# Designing a minibinder for an S-layer homology domain-containing protein

The target is an S-layer homology domain-containing protein from Eubacteriales.

Target sequence: TPLTREMLAVILWNLEGNPTPNDVTPFLDVTSDKYYANAIAWANENGIVAGYGDTFGVGDSITREQFAVMLYNYAQYQGYDVSVGEDTNILSYTDAFDISNYAYPAMQWACGAGIMSGNDDGTLNPQGKATRAEAATMLMNFCENIVKK

Starting binder sequence: SLADEIMEEFLELMKFFPKVYRGLKEFGPLYALVYRFVAHKFRKRGIDDPEKLKRVTLEIAERLHAQ

Predicted complex (target, then binder):
């Protein structure tokens, strides 16, 4: 079962201790009475997430590269060291050119930090949906390798 | 030209991989990476022409190697 974009925002908001956002989010598909509303507002105002113009994409399955970008932005927001990505060469993966240009730093970091690993067939599958099981593994690695370091 | 467009796109990508790009001093490895990139761009553009793929790859790789 795929993870949704708002579910990851809520996970990071919980990890941060549920800070109160300064303003409501401008996204048309996010209403203030929903469980994710504060998480999205907090994440958006802190540069951790961006929407698709006027919408956040509530209910959309998160792609593997989107997952990496959100964690990368959260890591930078927290002041965690993301520099391992600068020396990580992911171009050997056969589908590396499928990565969106904006996502290359996050994907390099996620691979170099041990948060994300390639598939057995030598691919990263950056446009593929992250399953809940995959997301749990990547979040565990993030917490162990980055948050707890 | 198509080669010019793809070469510019390749150089924009290499900005994310400066150490990889600096290490491509020999023609063979440079050609191999450029070939993969041009093939990817051809697929995205719907171009299925193996001879043109080789020609565009060679043109880009030679121009980059000469720098």
């Amino acid at each position: 079962t795929p993870l949704t974009r708002e579910m990851l925002a809520v996970i990071l908001w919980n990890l941060e201790g549920n800070p109160t956002p300064n303003d409501v989010t401008p996204f048309l598909d996010v209403t203030s009475d929903k469980y994710y509303a504060n998480a999205i507002a907090w994440a958006n105002e802190n540069g951790i997430v961006a929407g698709y113009g006027d919408t956040f994409g509530v209910g959309d399955s998160i792609t593997r590269e989107q997952f990496a970008v959100m964690l990368y932005n959260y890591a930078q927001y927290q002041g965690y060291d993301v520099s391992v990505g600068e020396d990580t060469n992911i171009l050997s993966y056969t589908d590396a050119f499928d990565i969106s240009n904006y996502a290359y730093p996050a994907m390099q970091w996620a691979c170099g930090a041990g948060i994300m690993s390639g598939n057995d067939d030598g691919t990263l599958n950056p446009q593929g949906k992250a399953t809940r099981a995959e997301a749990a593994t990547m979040l565990m690695n993030f917490c162990e390798n980055i948050v707890k370091k | 030209s198509l080669a010019d467009e793809i070469m510019e796109e390749f150089l924009e990508l290499m900005k994310f991989f400066p150490k990889v790009y600096r290490g491509l001093k020999e023609f063979g490895p440079l050609y191999a990476l450029v070939y993969r990139f041009v093939a990817h761009k051809f697929r995205k553009r719907g171009i299925d022409d193996p001879e043109k793929l080789k020609r565009v790859t060679l043109e880009i790789a030679e121009r980059l190697h000469a720098q």

All structures and outcomes here are computed rather than measured, so every statement about binding is a prediction.

## Design 1

Problem: What happens when the binder changes F to A at position 17, in a loop, and V to T at position 20, in helix 2?

Solution: The predicted effect is negative. F17 lies against the target's I90, L91, Y104 and Q108, whereas A17 only grazes L91 and Q108. T20 keeps valine's contact with target N89. Losing the ring is the likelier cause, though the changes come together. The starting design remains the baseline.

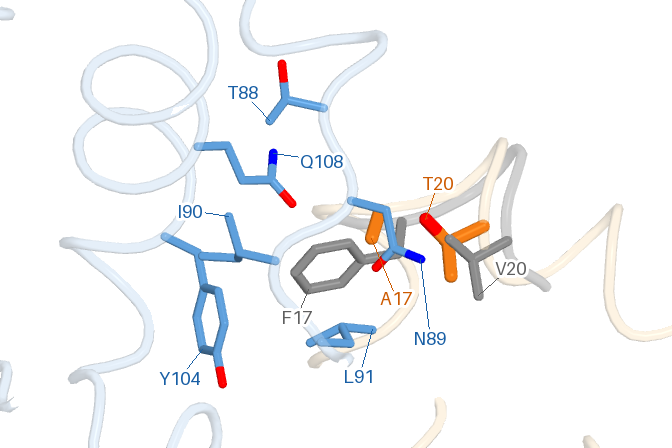
F to A at 17 and V to T at 20 near target N89, I90, L91, Y104 and Q108, with old side chains gray, new ones orange and target residues blue. Each close-up shows one of several predicted models, with close polar atoms joined by dashes; some don't hold up in repeat predictions, and the text doesn't count them.

## Design 2

Problem: How does the binder fare with L to E at position 13 in helix 1, plus R to K at 36 and F to M at 37 in helix 3?

Solution: It is a much poorer predicted binder. E13 hydrogen-bonds to target Y104 but gives up leucine's contact with F97. R36 bonds to the target backbone at L91 and Y93, while K36 bonds at L91 and S92. M37 still meets F97, but binder F16 loses P105 and Q108. No single change can be blamed, and none is kept.

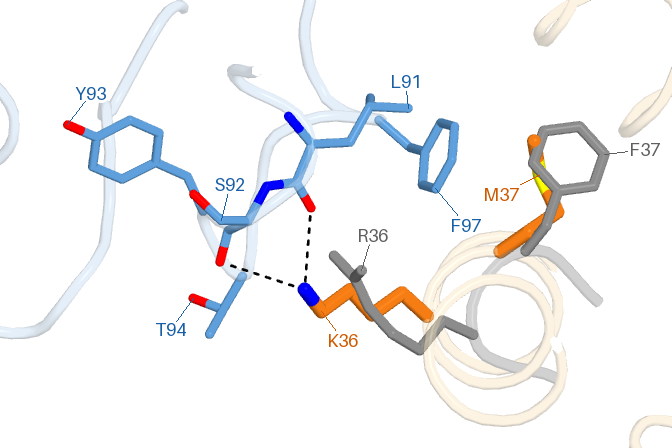
R to K at 36 and F to M at 37 beside target L91, S92, Y93 and F97.

## Design 3

Problem: What follows from L to I at position 13 and F to L at position 16, both in helix 1?

Solution: The pair is predicted to be neutral. I13 touches target F97 and Y104 as leucine does. L16 keeps Y104 and a backbone hydrogen bond to Q108, but loses N101 and P105. New contacts from binder M14, L33 and H40 may compensate. The baseline stands.

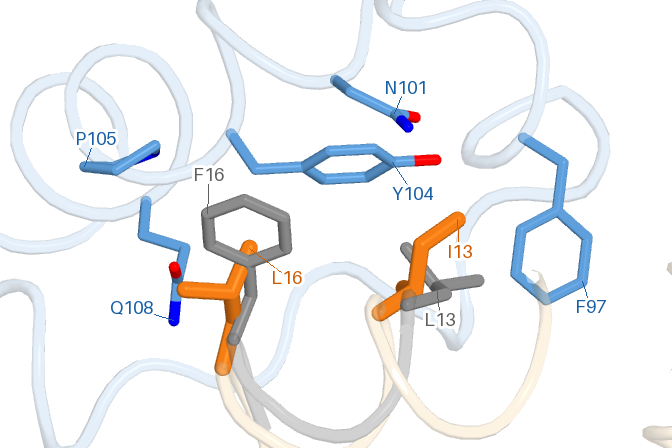
L to I at 13 and F to L at 16 with target F97, N101, Y104, P105 and Q108.

## Design 4

Problem: Suppose the binder takes F to R at position 16 and F to L at position 17. What is the effect?

Solution: The modelled interaction gets weaker. R16 merely brushes the target's N101, Y104 and P105, where phenylalanine sits snugly, and L17 no longer reaches I90. Binder K19 adds a salt bridge to target E86, apparently too little to replace the rings. Both changes are dropped.

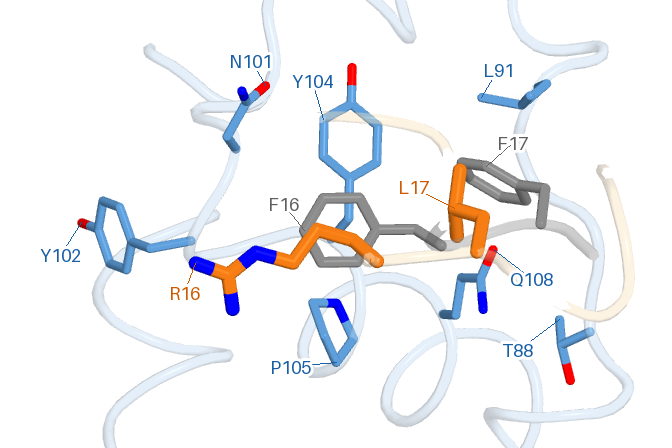
F to R at 16 and F to L at 17 near target L91, N101, Y104, P105 and Q108.

## Design 5

Problem: What does R to Y at position 36 do on its own?

Solution: This design scores far below the baseline in the prediction. It cannot be placed reliably on the target, so its contacts are unknown. Arginine rests against target F97 while donating hydrogen bonds to the L91 and Y93 backbone, a combination tyrosine probably cannot reproduce. R36 stays.

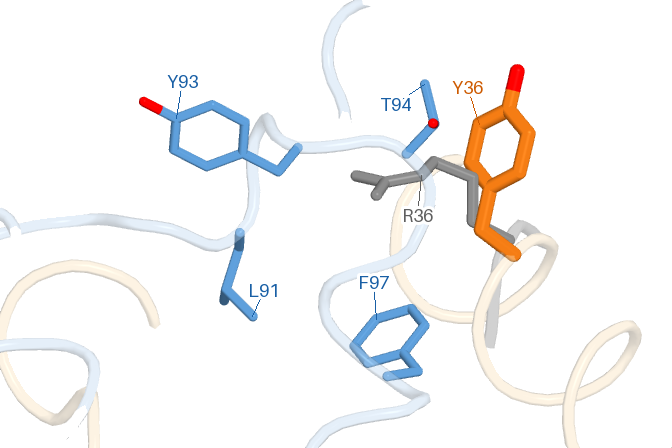
R to Y at 36 with target L91, Y93, T94 and F97.

## Design 6

Problem: Where do L to N at position 13, V to Y at position 20 and H to N at position 40, in helix 3, take the binder?

Solution: The result is a better predicted binder. N13 trades leucine's F97 contact for hydrogen bonds to target N101 and Y104. Y20 adds L91 to its N89 contact. N40 stays against F97 but bonds to D98, whereas histidine bonds to the F97 backbone.

Binder K44 now takes up that backbone bond, M14 and L33 settle against F97, and F16 loses its bond to Q108. Short amides may suit these polar neighbours, but the credit belongs to the group. This becomes the baseline.

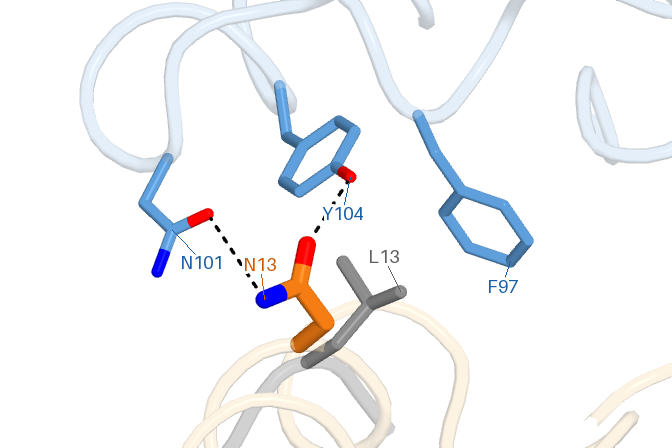
L to N at 13 beside target F97, N101 and Y104.

## Design 7

Problem: What comes of K to L at position 52 and E to K at position 62, both in the binder's helix 4?

Solution: Together they are predicted to be deleterious. Neither position has a lasting contact with the target before or after, so the contacts offer no explanation. Neither change is kept.

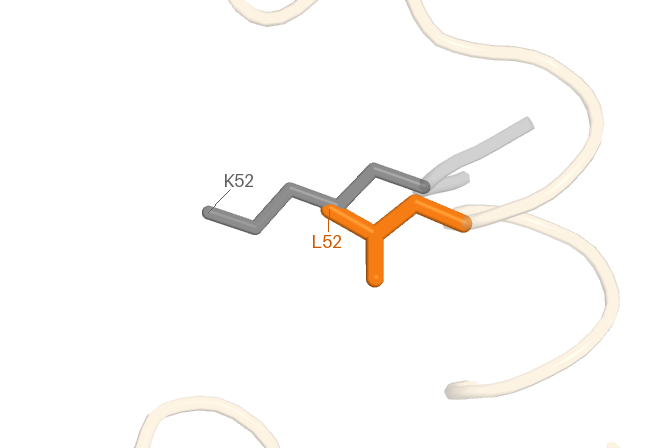
K to L at 52, with no target residue close enough to draw.

## Design 8

Problem: And what of K to L at position 52 alone?

Solution: The predicted effect is again negative. Position 52 remains off the interface, and the only new contact is between binder N13 and target F97. The cause is unclear, but this change could by itself account for design 7. K52 stays.

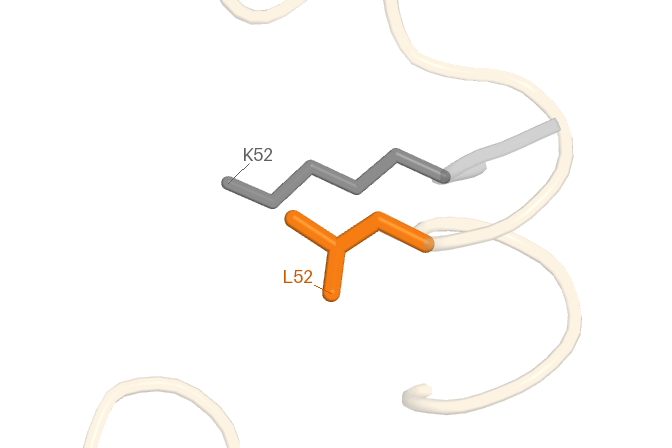
K to L at 52, shown without any nearby target residue.

## Design 9

Problem: How does the binder respond to N to Q at position 13, K to E at 19 in helix 2, and L to F at 33 in helix 3?

Solution: The modelled interaction gets much weaker, and no trustworthy arrangement emerges. In the baseline, N13 bonds to target N101 and Y104, K19 forms a salt bridge with D87, and L33 touches F97. A longer amide, a reversed charge facing D87 or a bulkier ring could each interfere. All are discarded.

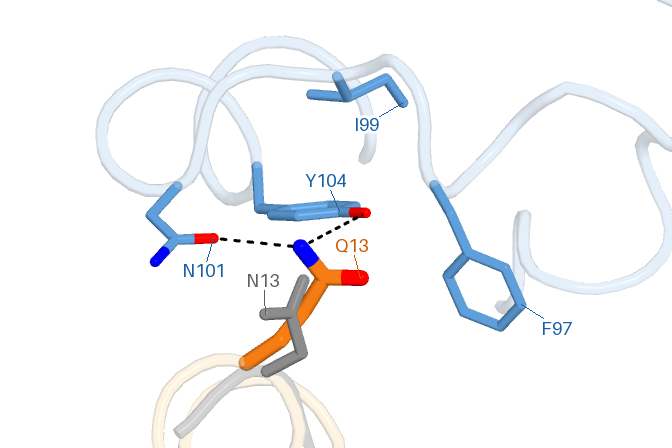
N to Q at 13 near target F97, N101 and Y104.

## Design 10

Problem: What is the effect of F to Y at position 16 with Y to V at position 20?

Solution: This design scores above the baseline in the prediction. Y16 covers target N101, Y104 and P105 as phenylalanine does, and V20 keeps N89 and L91. The hydroxyl may suit this partly polar patch, but unchanged contacts cannot explain or apportion the gain. Both changes enter the baseline.

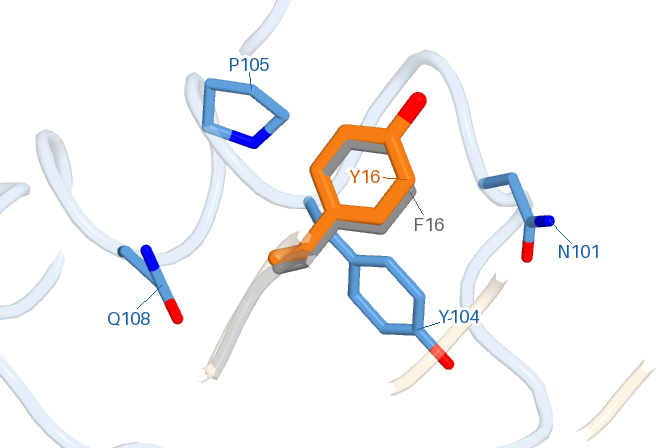
F to Y at 16 with target N101, Y104, P105 and Q108.

## Design 11

Problem: Does K to R at position 41, in helix 3, make a difference?

Solution: The change is predicted to be beneficial. Lysine and arginine both only skim target F97, so the contacts do not reveal why. The gain does belong to this change alone, and R41 joins the baseline.

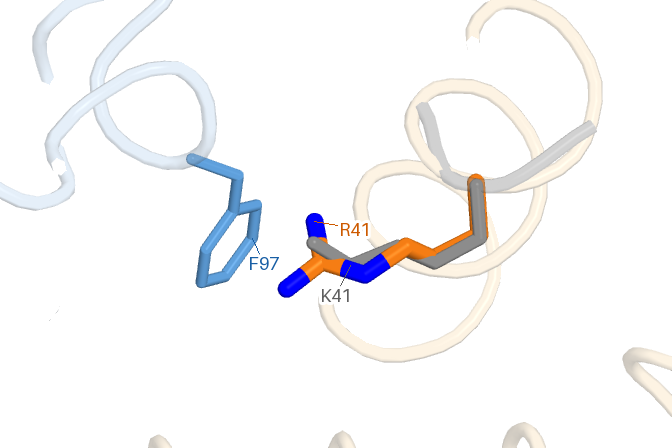
K to R at 41 next to target F97.

## Design 12

Problem: What happens with V to Y at position 20 in this baseline?

Solution: The predicted effect is negligible. Either side chain touches target N89 and L91, and binder R41 gains a bond to the F97 backbone without evident benefit. This tolerance suggests that Y16 matters more than V20 in design 10. V20 stays.

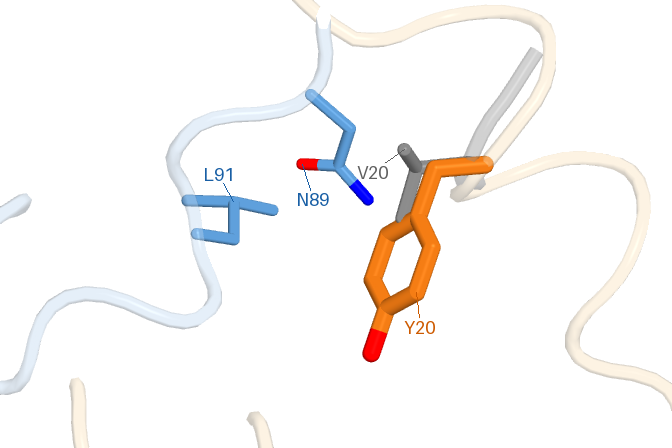
V to Y at 20 beside target N89 and L91.

## Design 13

Problem: How does L to F at position 33 fare by itself?

Solution: It makes a far poorer predicted binder. F33 keeps target F97 and adds L91, while binder N13 and R41 also gain contact with F97. However, binder F17 loses target I90. The larger ring may crowd its neighbours, and it could also contribute to the outcome of design 9. L33 is retained.

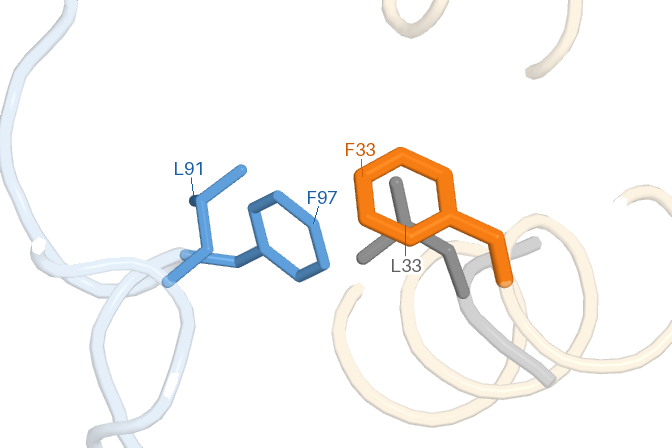
L to F at 33 with target L91 and F97.

## Design 14

Problem: What does E to K at position 62 do alone?

Solution: It is predicted to be neutral. Neither residue engages the target steadily. Although the baseline has since changed, this supports position 52 as the source of the loss in design 7. E62 stays.

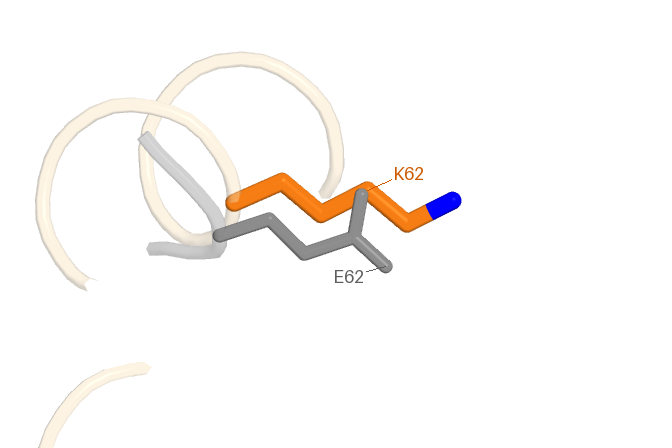
E to K at 62, with no target residue in range.

## Design 15

Problem: What follows from Y to L at position 16?

Solution: The predicted effect is strongly negative, and the binder's placement becomes uncertain. The change removes the ring lying against target N101, Y104 and P105. Leucine is tolerated in design 3, alongside I13, so the need for a ring seems to depend on the surrounding residues. Y16 is kept.

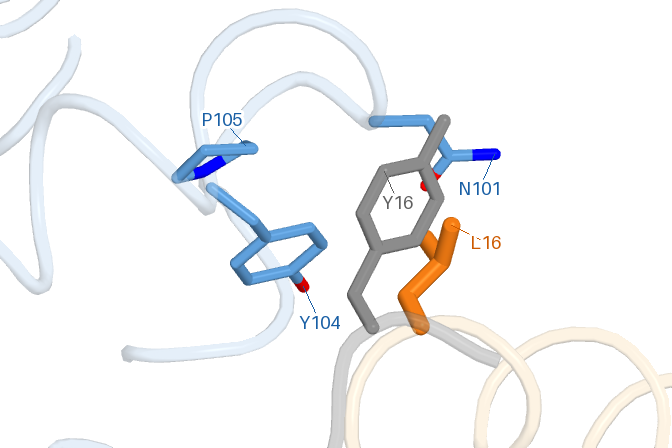
Y to L at 16 near target N101, Y104 and P105.

## Design 16

Problem: What if V to Y at position 20 comes with P to E at position 50, in helix 4?

Solution: The modelled interaction gets weaker. Y20 holds target L91 but loses N89, and position 50 stays clear of the target. Since Y20 alone is neutral, suspicion falls on losing the proline, perhaps through an effect on the binder's shape. The baseline is unchanged.

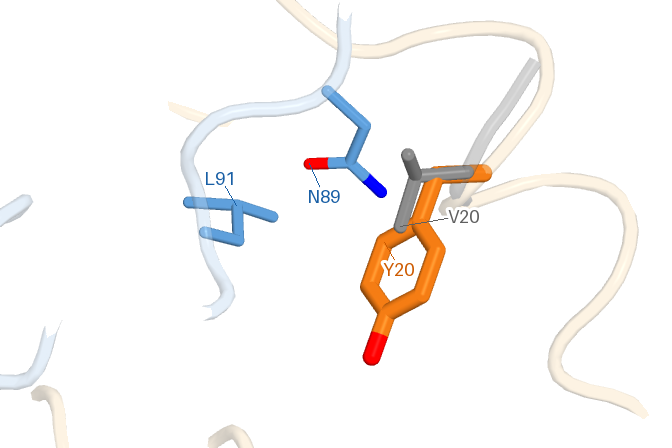
V to Y at 20 with target N89 and L91.

## Design 17

Problem: How does the binder take L to E at position 33?

Solution: The change is predicted to be highly deleterious. Leucine nestles against target F97, while glutamate makes only glancing contact with F97 and L91. A charge probably suits this hydrophobic spot badly. With design 13, this points to a nonpolar side chain of moderate size, and L33 stays.

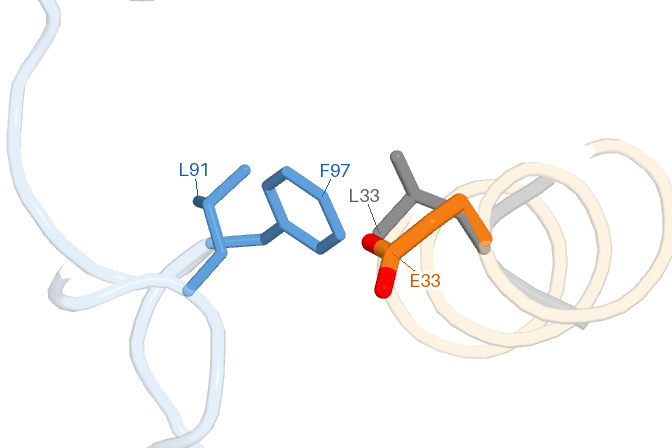
L to E at 33 beside target L91 and F97.

## Design 18

Problem: What is the result of R to I at position 36?

Solution: The design scores far below the baseline in the prediction. I36 still touches target F97 but cannot make arginine's hydrogen bonds to the L91 and Y93 backbone. Binder N13 also loses its bond to N101. Hydrophobic contact alone appears insufficient, so R36 remains.

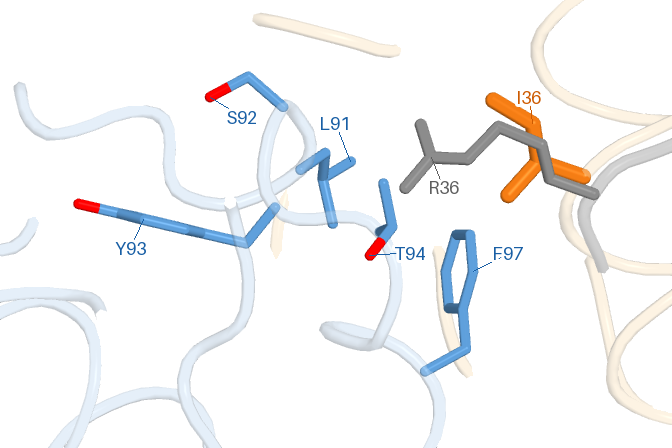
R to I at 36 with target L91, Y93 and F97.

## Design 19

Problem: What comes of F to Y at position 17, with R to M at 41 and K to V at 44 in helix 3?

Solution: This is a much poorer predicted binder, with no dependable model of the complex. Y17 may push a hydroxyl toward target I90 and L91, M41 removes the arginine favored in design 11, and V44 cannot make lysine's bond to the F97 backbone. Their shares cannot be separated, and none is kept.

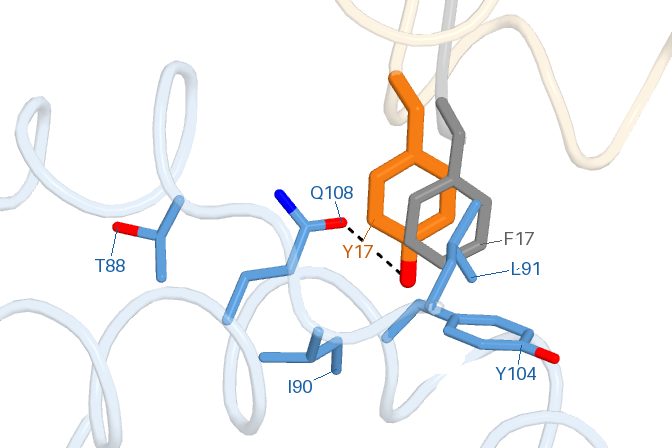
F to Y at 17 near target I90, L91, Y104 and Q108.

## The best design

Design 11 is the best overall, a far better predicted binder than the start, with a confidently modelled interface. It carries L to N at 13, F to Y at 16, H to N at 40 and K to R at 41.

Final binder sequence: SLADEIMEEFLENMKYFPKVYRGLKEFGPLYALVYRFVANRFRKRGIDDPEKLKRVTLEIAERLHAQ

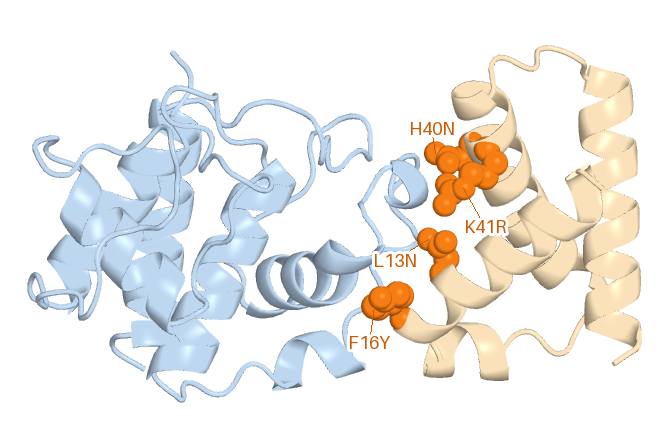
The final complex, with the target pale blue, the binder pale orange and side chains that differ from the start as orange spheres.

## What this target wants

The predictions favor nonpolar cover for the target's L91, F97 and Y104. Binder F17 spans I90, L91, Y104 and Q108, and Y16 lies over N101, Y104 and P105. M14, L33 and F37 surround F97, with position 33 preferring leucine to a ring or an acid. Position 20 accepts valine or tyrosine.

They also favor well-placed polar groups, most clearly R36, which reaches the target backbone at L91 and Y93. N13 bonds to N101 and Y104, N40 to D98, K44 to the F97 backbone, and K19 pairs with D87, though none is tested alone. Arginine is preferred to lysine at 41 for reasons the contacts leave open.

The predictions argue against replacing R36 or L33, or removing the rings at 16 and 17 from the final design. Even off the interface, K52 and probably P50 are best left alone.